# Reading an antibody interface with tick CHCHD7

The starting design is an antibody Fv that sits across two helices and their connecting loop in coiled-coil-helix-coiled-coil-helix domain-containing protein 7 (CHCHD7) from hard ticks. All structures and binding outcomes here are computed predictions, and none comes from an assay.

Target: MMTGASSTRTQSFENAAEQRNNNPCFKEQKLSMKCLEDNGYDYDKCQAYFANFKACKGFWLAIVKDRRRKGIHPAMPPLEERDSIKQEYLKQEAQRRRSGGRPGS

Starting design: VH: QVQLVQSGAEVKKPGASVKVSCKASGYTFTKYLINWMRQAPGQGLEWMGWIAPKTGRTTYADKFQGRVTFTLDTSISTAYMELSRLRSDDTAVYYCARLNNFSDSGIYGLDIWGQGTLVTVSS VL: DVVMTQSPLSLPVTLGQPASISCRSSQSLESLFFGIVLHWYLQKPGQSPQLLIYLVSNRFSGVPDRFSGSGSGTDFTLKISRVEAEDVGVYYCMQDLQLLITFGQGTKLEIK

Computed backbone of the complex, before any changes:
């Protein structure tokens, strides 16, 4: 049996790796679902988790739209590129807030 | 194998109560909501509410609020539905079903149903 | 409450011909986590309902590929490309936005 290749795509993970690759906010989604499970699906108690998930989705939607406009494929960045893209965004947002931030048009 | 097995048919008089059991096997009972539905003869499906086995928290459809109670015995992986002050129009097949809503599995919906319990209310 | 409206309520179909069932919701079914929470169930004669299509267009395990689901917004469709005798039964659409379930009235599919 070969090693390294396709091992993360075995049936033992039941699409977990595929879901994580297709959903860059998978951790934020799981945290929100855990809050619901722990609180008997009382949505009011989990609003901070939902807000965090929505912020994550908004960020990656913006990245995808920018990459489509630039003709970059795939539009959703591969898993290995996501940390660097996120760090560059956080750096840019920190600089924008210190300079008073000019609204995009 | 994953299944939900319900208690047997019941015949009741108006004004009585009925308690239907729903025993789960083959999966982690506390992981999934148990939903209750009913279906009057020749009619469509009607949602009655759910219970969250992990916490015991319940939600009841407005129509049944005040008449229906969902309970659990987690030691035997069993959910119960009790409907009180029975009327003839409560004659129906009552179903339990689990809701699979975990995004990490890729499956969503009422994926496992009990076999149904006929409750007949007649004078 | 989210109201789910199916049409037609009775659907006689000739074997081997296509069938189409419409489901309309009174509001958007876009959920926070799962996309559009619209699902289809089949209840064969004398049986419990069984999951057929989930999240608009995903076939549940064991469902033949002649079944397909589509839709967006508030309008959804279940299609059967070629009806077989085993497809007889009542089809229900269902939504579970915030885990508050409502069903459509059901569409009874019969072979004519």
């Amino acid at each position: 049996m070969m090693t390294g290749a396709s091992s993360t795509r075995t049936q033992s993970f039941e699409n977990a790796a595929e879901q994580r690759n297709n959903n860059p906010c998978f951790k934020e989604q799981k945290l929100s679902m855990k809050c619901l499970e722990d609180n008997g699906y009382d949505y009011d108690k989990c609003q901070a988790y939902f807000a965090n998930f929505k912020a994550c989705k908004g960020f990656w939607l913006a990245i995808v739209k920018d990459r489509r406009r630039k003709g970059i494929h795939p539009a959703m960045p591969p898993l290995e590129e996501r940390d660097s893209i996120k760090q560059e965004y956080l750096k840019q947002e920190a600089q924008r807030r210190r300079s008073g931030g000019r609204p995009g048009s | 194998q994953v299944q939900l097995v319900q208690s047997g048919a019941e015949v009741k008089k108006p004004g009585a109560s009925v308690k239907v059991s729903c025993k789960a096997s083959g999966y982690t009972f506390t992981k999934y909501l148990i939903n209750w539905m009913r279906q009057a003869p020749g009619q469509g499906l009607e949602w009655m509410g759910w219970i969250a086995p992990k916490t015991g928290r319940t939600t009841y459809a407005d129509k049944f609020q005040g008449r229906v109670t969902f309970t659990l015995d987690t030691s035997i992986s069993t959910a119960y539905m009790e409907l009180s002050r029975l009327r003839s129009d409560d004659t129906a097949v009552y179903y339990c079903a689990r809701l699979n809503n975990f995004s990490d599995s890729g499956i969503y919906g009422l994926d496992i149903w009990g076999q149904g319990t006929l409750v007949t209310v007649s004078s | 409450d989210v109201v789910m409206t199916q049409s037609p309520l009775s659907l006689p179909v000739t074997l081997g011909q296509p069938a189409s069932i419409s489901c309309r919701s009174s509001q958007s079914l876009e959920s926070l986590f799962f996309g559009i929470v619209l699902h289809w169930y089949l209840q064969k004669p004398g049986q419990s309902p069984q999951l057929l299509i989930y999240l608009v267009s995903n076939r549940f395990s064991g469902v033949p590929d002649r079944f397909s689901g589509s839709g967006s917004g508030t309008d959804f469709t279940l299609k059967i490309s070629r009806v077989e005798a085993e497809d007889v039964g009542v089809y229900y659409c269902m939504q579970d936005l915030q885990l508050l379930i409502t069903f459509g009235q059901g569409t009874k599919l019969e072979i004519k």

Numbering runs sequentially along each chain. Heavy-chain Leu33 and Trp50 and light-chain Leu99 gather around Tyr41 in the target's loop. Heavy-chain Thr55 and Arg57 lie against that loop, and heavy-chain Lys54 pairs with target Asp38. Light-chain Leu32, Phe33 and Phe34 cover a helical patch that includes target Met33, Phe50 and Phe53.

Each mutant is built on, and compared with, the incumbent: the best design so far.

## CDR-H3 and CDR-H1

The first mutant is heavy-chain p.Ser103Leu, at a serine whose backbone hydrogen-bonds to target Gln19. When it is introduced, predicted binding improves, and the mutant becomes the incumbent. Leucine rests against target Gln29, Lys30 and Met33, probably burying nonpolar stretches of these long side chains that serine cannot cover.

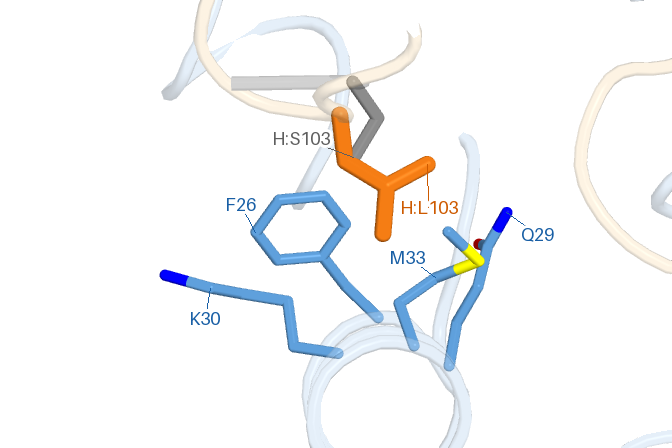
Heavy-chain p.Ser103Leu, with the old binder overlaid on the new pose, shows the old side chain in gray, the new in orange and target Phe26, Gln29, Lys30 and Met33 in blue. These views use one predicted model apiece and draw its polar contacts as dashes; only those that persist from model to model count as bonds in the text.

Heavy-chain p.Leu33Val/p.Asp104Tyr changes a leucine lying on target Tyr41 and an aspartate salt-bridged to target Lys30. Binding is estimated to stay about the same, so the incumbent stands. In a shifted pose, valine still meets Tyr41, while heavy-chain Tyr104 and Asn101 hydrogen-bond to target Glu37, perhaps offsetting the lost salt bridge.

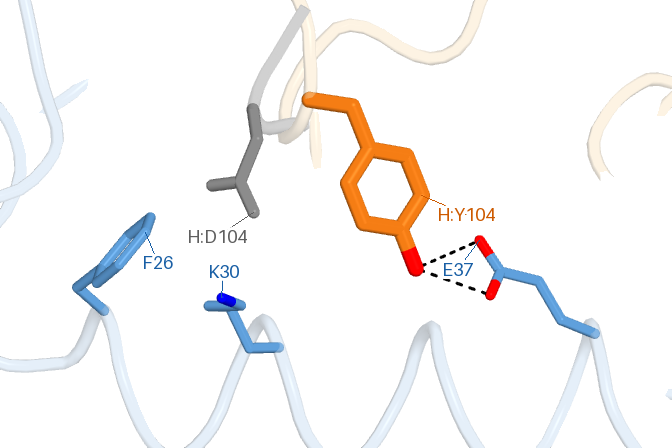
Heavy-chain p.Asp104Tyr is shown with target Phe26, Lys30 and Glu37.

Heavy-chain p.Leu33Tyr/p.Gly106Asp alters the same leucine and a glycine that grazes target Gln11 and Ser12. Should it be adopted, the target is expected to be held far more weakly. No reliable pose emerges to explain why. Tyrosine might crowd target Tyr41, or aspartate might strain CDR-H3.

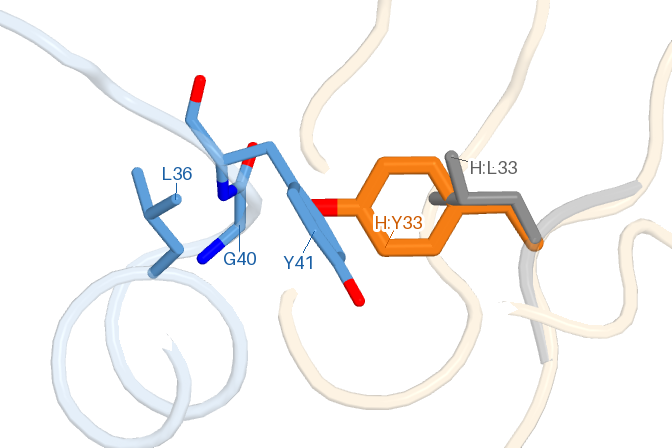
Heavy-chain p.Leu33Tyr is overlaid on the earlier pose beside target Leu36, Gly40 and Tyr41.

## CDR-H2 and the target's loop

Heavy-chain p.Thr55Asn replaces a threonine nestled against target Asn39 and Gly40. Compared with the incumbent, it produces looser predicted binding. Asparagine only brushes those residues, the pose moves, and heavy-chain Lys54 loses its salt bridge to target Asp38. Threonine's compact branch may help seat this loop.

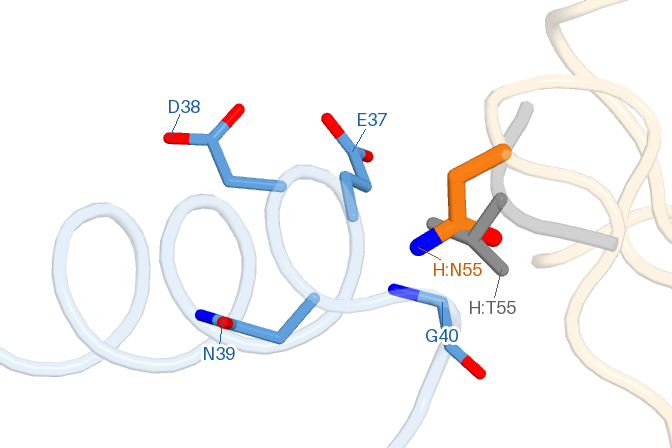
Heavy-chain p.Thr55Asn appears with target Glu37, Asp38, Asn39 and Gly40.

In heavy-chain p.Arg57His/light-chain p.Ser57His, the outgoing arginine hydrogen-bonds to the backbone of target Gly40 and Tyr41 and leans on Gly40 and Asp42. The serine has no steady contact. This mutant's computed affinity decreases. Histidine keeps only the Gly40 contacts, and heavy-chain Thr55 slips off target Asn39, suggesting that arginine's reach matters.

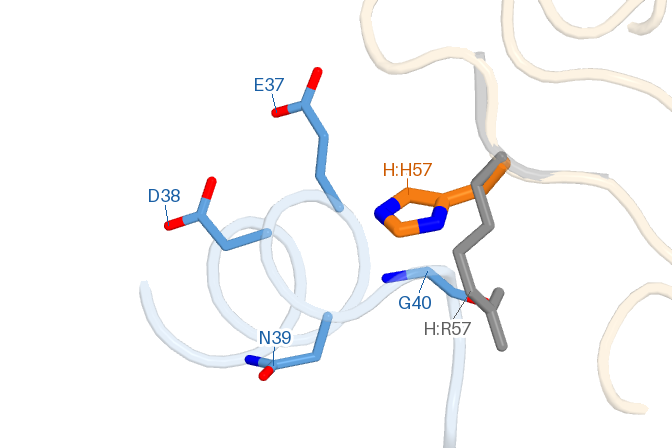
Heavy-chain p.Arg57His, with the old binder overlaid on the new pose, is drawn near target Glu37, Asp38, Asn39 and Gly40.

## The helical patch and its surroundings

Light-chain p.Ser31Asp/p.Phe33Leu changes a serine with no lasting contact and a phenylalanine touching target Gln29, Ser32, Met33, Phe50 and Phe53. With both edits introduced, modelled binding improves, giving a new incumbent. Leucine keeps a backbone hydrogen bond to Gln29 but no longer packs against Gln29 or Phe50, and aspartate finds no steady partner. The contacts do not explain the gain, and neither edit can be credited alone.

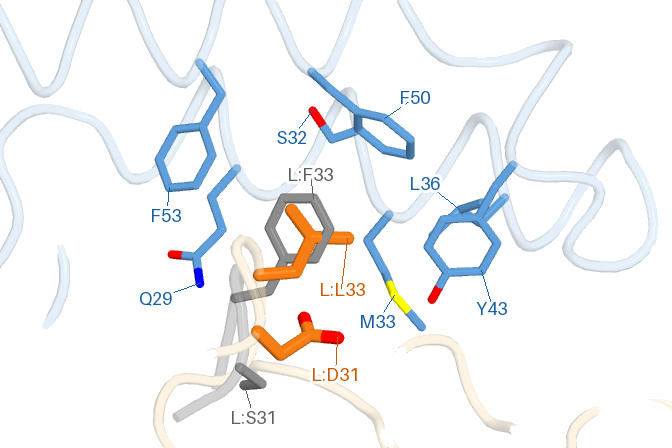
Light-chain p.Ser31Asp/p.Phe33Leu is shown with target residues including Gln29, Ser32, Met33, Phe50 and Phe53.

Heavy-chain p.Asn101Leu/light-chain p.Phe60Tyr replaces an asparagine hydrogen-bonded to target Tyr41 and a phenylalanine without steady contact. The estimate is essentially unchanged binding, and neither edit is kept. The new leucine covers target Met33 and Tyr41, while light-chain Leu33 leaves Met33 as the pose shifts. The gains and losses plausibly cancel.

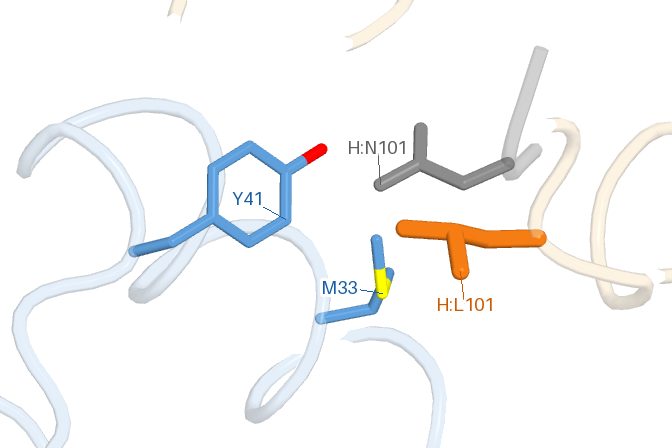
Heavy-chain p.Asn101Leu sits beside target Met33 and Tyr41.

Heavy-chain p.Arg57Leu/light-chain p.Tyr54Leu changes the arginine on the target's loop backbone and a framework tyrosine with no regular contact. If it is adopted, the predicted hold on the target weakens. Heavy-chain Leu57 touches target Asp42, but its side chain cannot donate hydrogen bonds. This again points to arginine's backbone contacts, although both replacements come with a second edit.

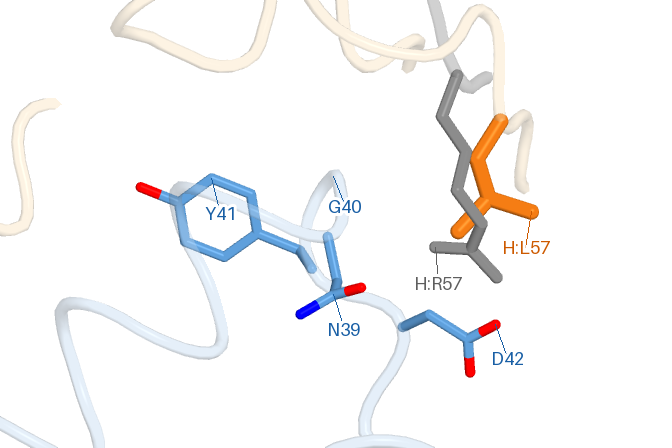
Heavy-chain p.Arg57Leu is drawn with target Asn39, Gly40, Tyr41 and Asp42.

## CDR-L2 and the interface rim

Light-chain p.Ser61Met changes a serine that makes no consistent target contact. Against the incumbent, it gives roughly equivalent computed binding and is left behind. The pose shifts, but methionine also finds no steady partner, so its added nonpolar surface probably goes unused.

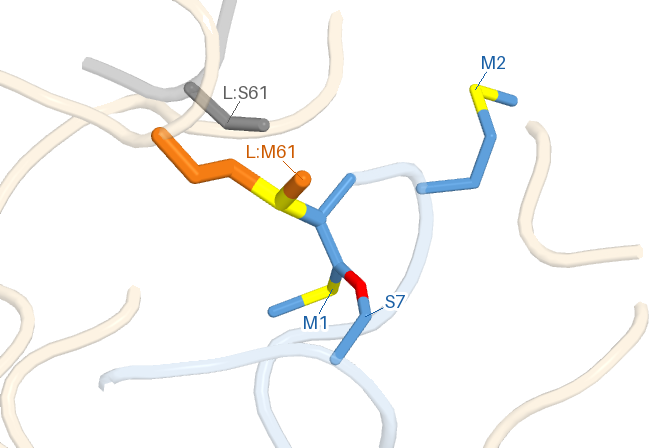
Light-chain p.Ser61Met appears with target Met1, Met2 and Ser7.

Heavy-chain p.Asp104Ser removes an aspartate that now only skims target Asn15, Gln19 and Lys30. The mutant's predicted affinity is maintained, and the incumbent stays. Serine just grazes target Glu14 in a shifted pose, suggesting that the negative charge contributes little here.

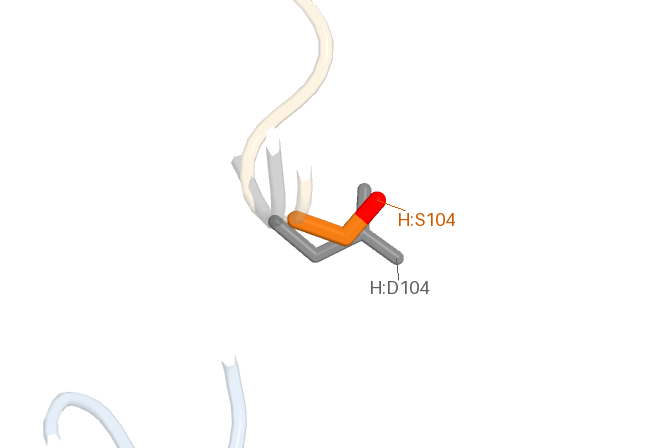
Heavy-chain p.Asp104Ser is shown with the old binder overlaid on the new pose and no target residue close enough to draw.

## Around target Tyr41 and Tyr43

Heavy-chain p.Asn101Trp/light-chain p.Arg59Leu replaces the asparagine bonded to target Tyr41 and an arginine lacking steady contact. When the pair is introduced, predicted binding is essentially unchanged, so it is not retained. Tryptophan spreads over target Met33, Leu36 and Tyr41, but the hydrogen bond goes and light-chain Leu33 again loses Met33. Extra bulk seems to redistribute the packing.

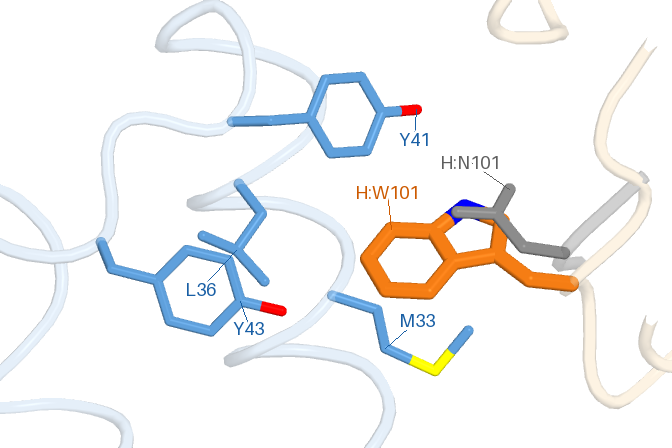
Heavy-chain p.Asn101Trp is shown among target Met33, Leu36, Tyr41 and Tyr43.

Heavy-chain p.Leu33Ala/p.Asp104Asn changes the leucine on target Tyr41 and the aspartate at the rim. Binding is estimated to diminish. Alanine hardly reaches Tyr41, asparagine only brushes the target, and new packing elsewhere apparently fails to compensate. Because serine is tolerated at heavy-chain position 104, shortening the leucine is the likelier cause.

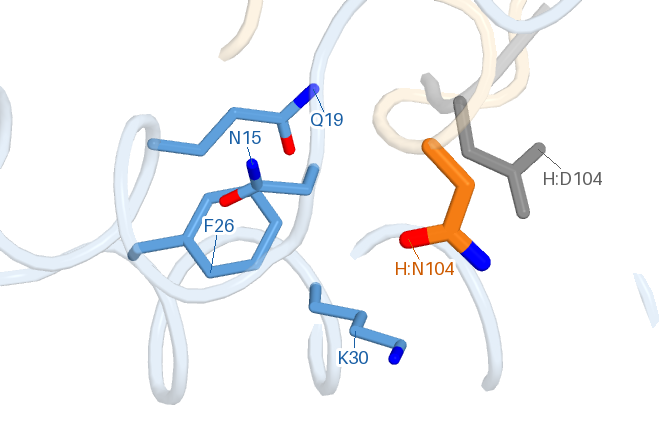
Heavy-chain p.Asp104Asn appears with target Asn15, Gln19, Phe26 and Lys30.

Heavy-chain p.Ala52Thr/light-chain p.Gln98Leu alters an alanine just within reach of target Gly40 and a glutamine resting on target Tyr43. Should it be adopted, the target is predicted to be held about as tightly, so the incumbent remains. Threonine settles against Gly40 and leucine keeps the Tyr43 contact, which seems to accept polar or nonpolar partners.

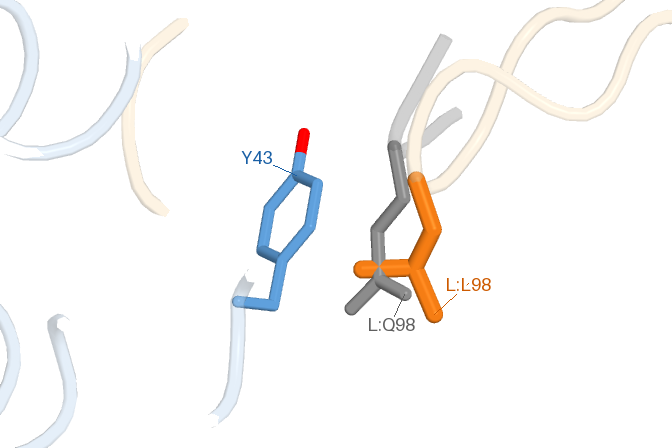
Light-chain p.Gln98Leu sits beside target Tyr43.

Heavy-chain p.Asn101Pro/light-chain p.Leu99Phe changes the asparagine that hydrogen-bonds to target Tyr41 and a leucine lying against it. The pair produces modelled binding comparable to the incumbent's and is set aside. Proline meets target Met33, while phenylalanine spans Met33, Tyr41 and Tyr43. Broader packing may again balance a lost hydrogen bond.

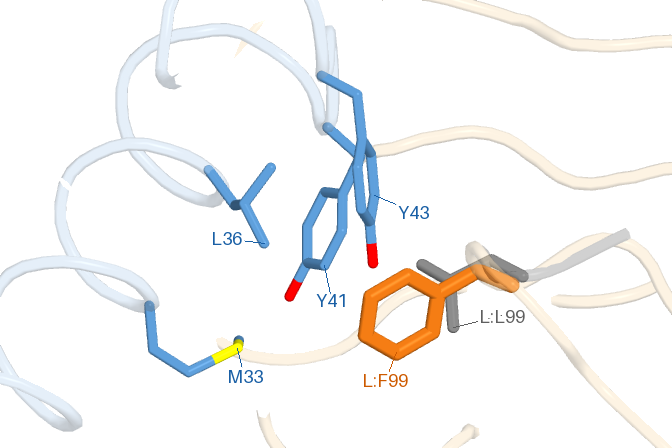
Light-chain p.Leu99Phe is drawn with target Met33, Leu36, Tyr41 and Tyr43.

## CDR-L1 and CDR-H3 along the helices

Light-chain p.Leu32Phe/p.Tyr54Phe changes a leucine against target Phe50, Phe53 and Lys54, plus the framework tyrosine with no regular contact. Computed affinity holds about level, and the incumbent stands. Light-chain Phe32 keeps those partners and makes a backbone hydrogen bond to target Lys57, but light-chain Leu33 loses target Ser32 and Met33. The larger ring may gain at its neighbor's expense.

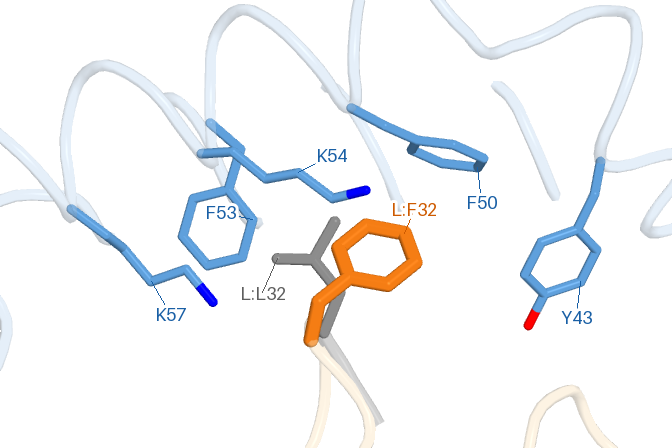
Light-chain p.Leu32Phe appears with target Tyr43, Phe50, Phe53, Lys54 and Lys57.

Heavy-chain p.Phe102Lys/light-chain p.Leu33His replaces a phenylalanine lying on target Glu37 and the leucine touching target Ser32, Met33 and Phe53. Once these edits are introduced, predicted binding improves, and both are carried forward. Lysine forms a salt bridge with Glu37. Histidine keeps the leucine's contacts, reaches target Phe50 and hydrogen-bonds to Ser32. Heavy-chain Lys54 also no longer sits near the like-charged target Lys34. Better polar matching is the likely reason, though each edit's share is unknown.

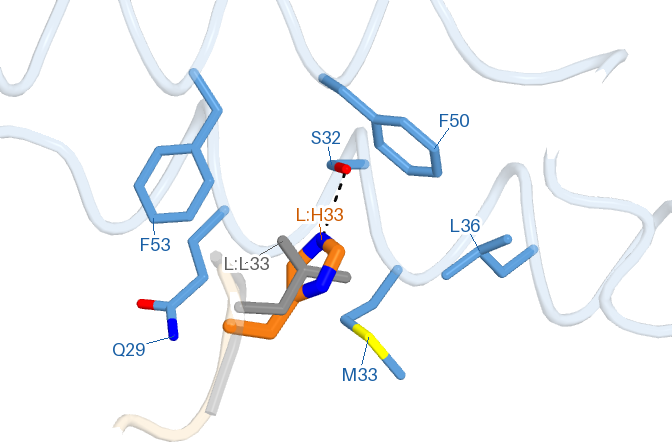
Light-chain p.Leu33His is shown with target Gln29, Ser32, Met33, Leu36, Phe50 and Phe53.

## The whole interface

This last mutant is the best overall, with far better predicted binding than the start and a confidently modelled interface. Relative to the start, it carries heavy-chain p.Phe102Lys/p.Ser103Leu and light-chain p.Ser31Asp/p.Phe33His.

Final design: VH: QVQLVQSGAEVKKPGASVKVSCKASGYTFTKYLINWMRQAPGQGLEWMGWIAPKTGRTTYADKFQGRVTFTLDTSISTAYMELSRLRSDDTAVYYCARLNNKLDSGIYGLDIWGQGTLVTVSS VL: DVVMTQSPLSLPVTLGQPASISCRSSQSLEDLHFGIVLHWYLQKPGQSPQLLIYLVSNRFSGVPDRFSGSGSGTDFTLKISRVEAEDVGVYYCMQDLQLLITFGQGTKLEIK

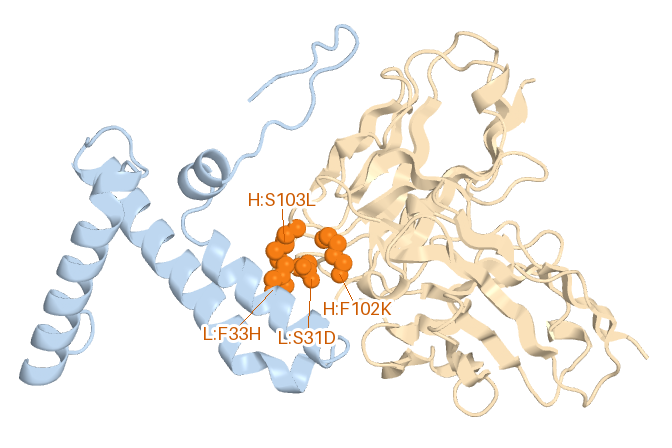
The final complex shows the target in pale blue, the binder in pale orange and the side chains that differ from the start as orange spheres.

At the target's loop, the predictions favor surrounding Tyr41 with nonpolar side chains: heavy-chain Leu33 and Trp50 and light-chain Leu99. They also favor a long hydrogen-bond donor at heavy-chain position 57, a compact threonine at 55, and heavy-chain Lys54 opposite target Asp38.

Along the helices, the clearest preference is for leucine at heavy-chain position 103, the only gain isolated by a single edit. A positive charge at heavy-chain 102 and a hydrogen-bonding ring at light-chain 33 are favored as a pair, with light-chain Leu32 and Phe34 covering the nonpolar patch.

The predictions argue against replacing heavy-chain Thr55 or Arg57 with the residues tried. At heavy-chain position 33, they favor a medium aliphatic side chain over alanine or tyrosine, though that evidence comes from paired edits. Nonpolar replacements at heavy-chain 101 and edits in CDR-L2 show no predicted benefit.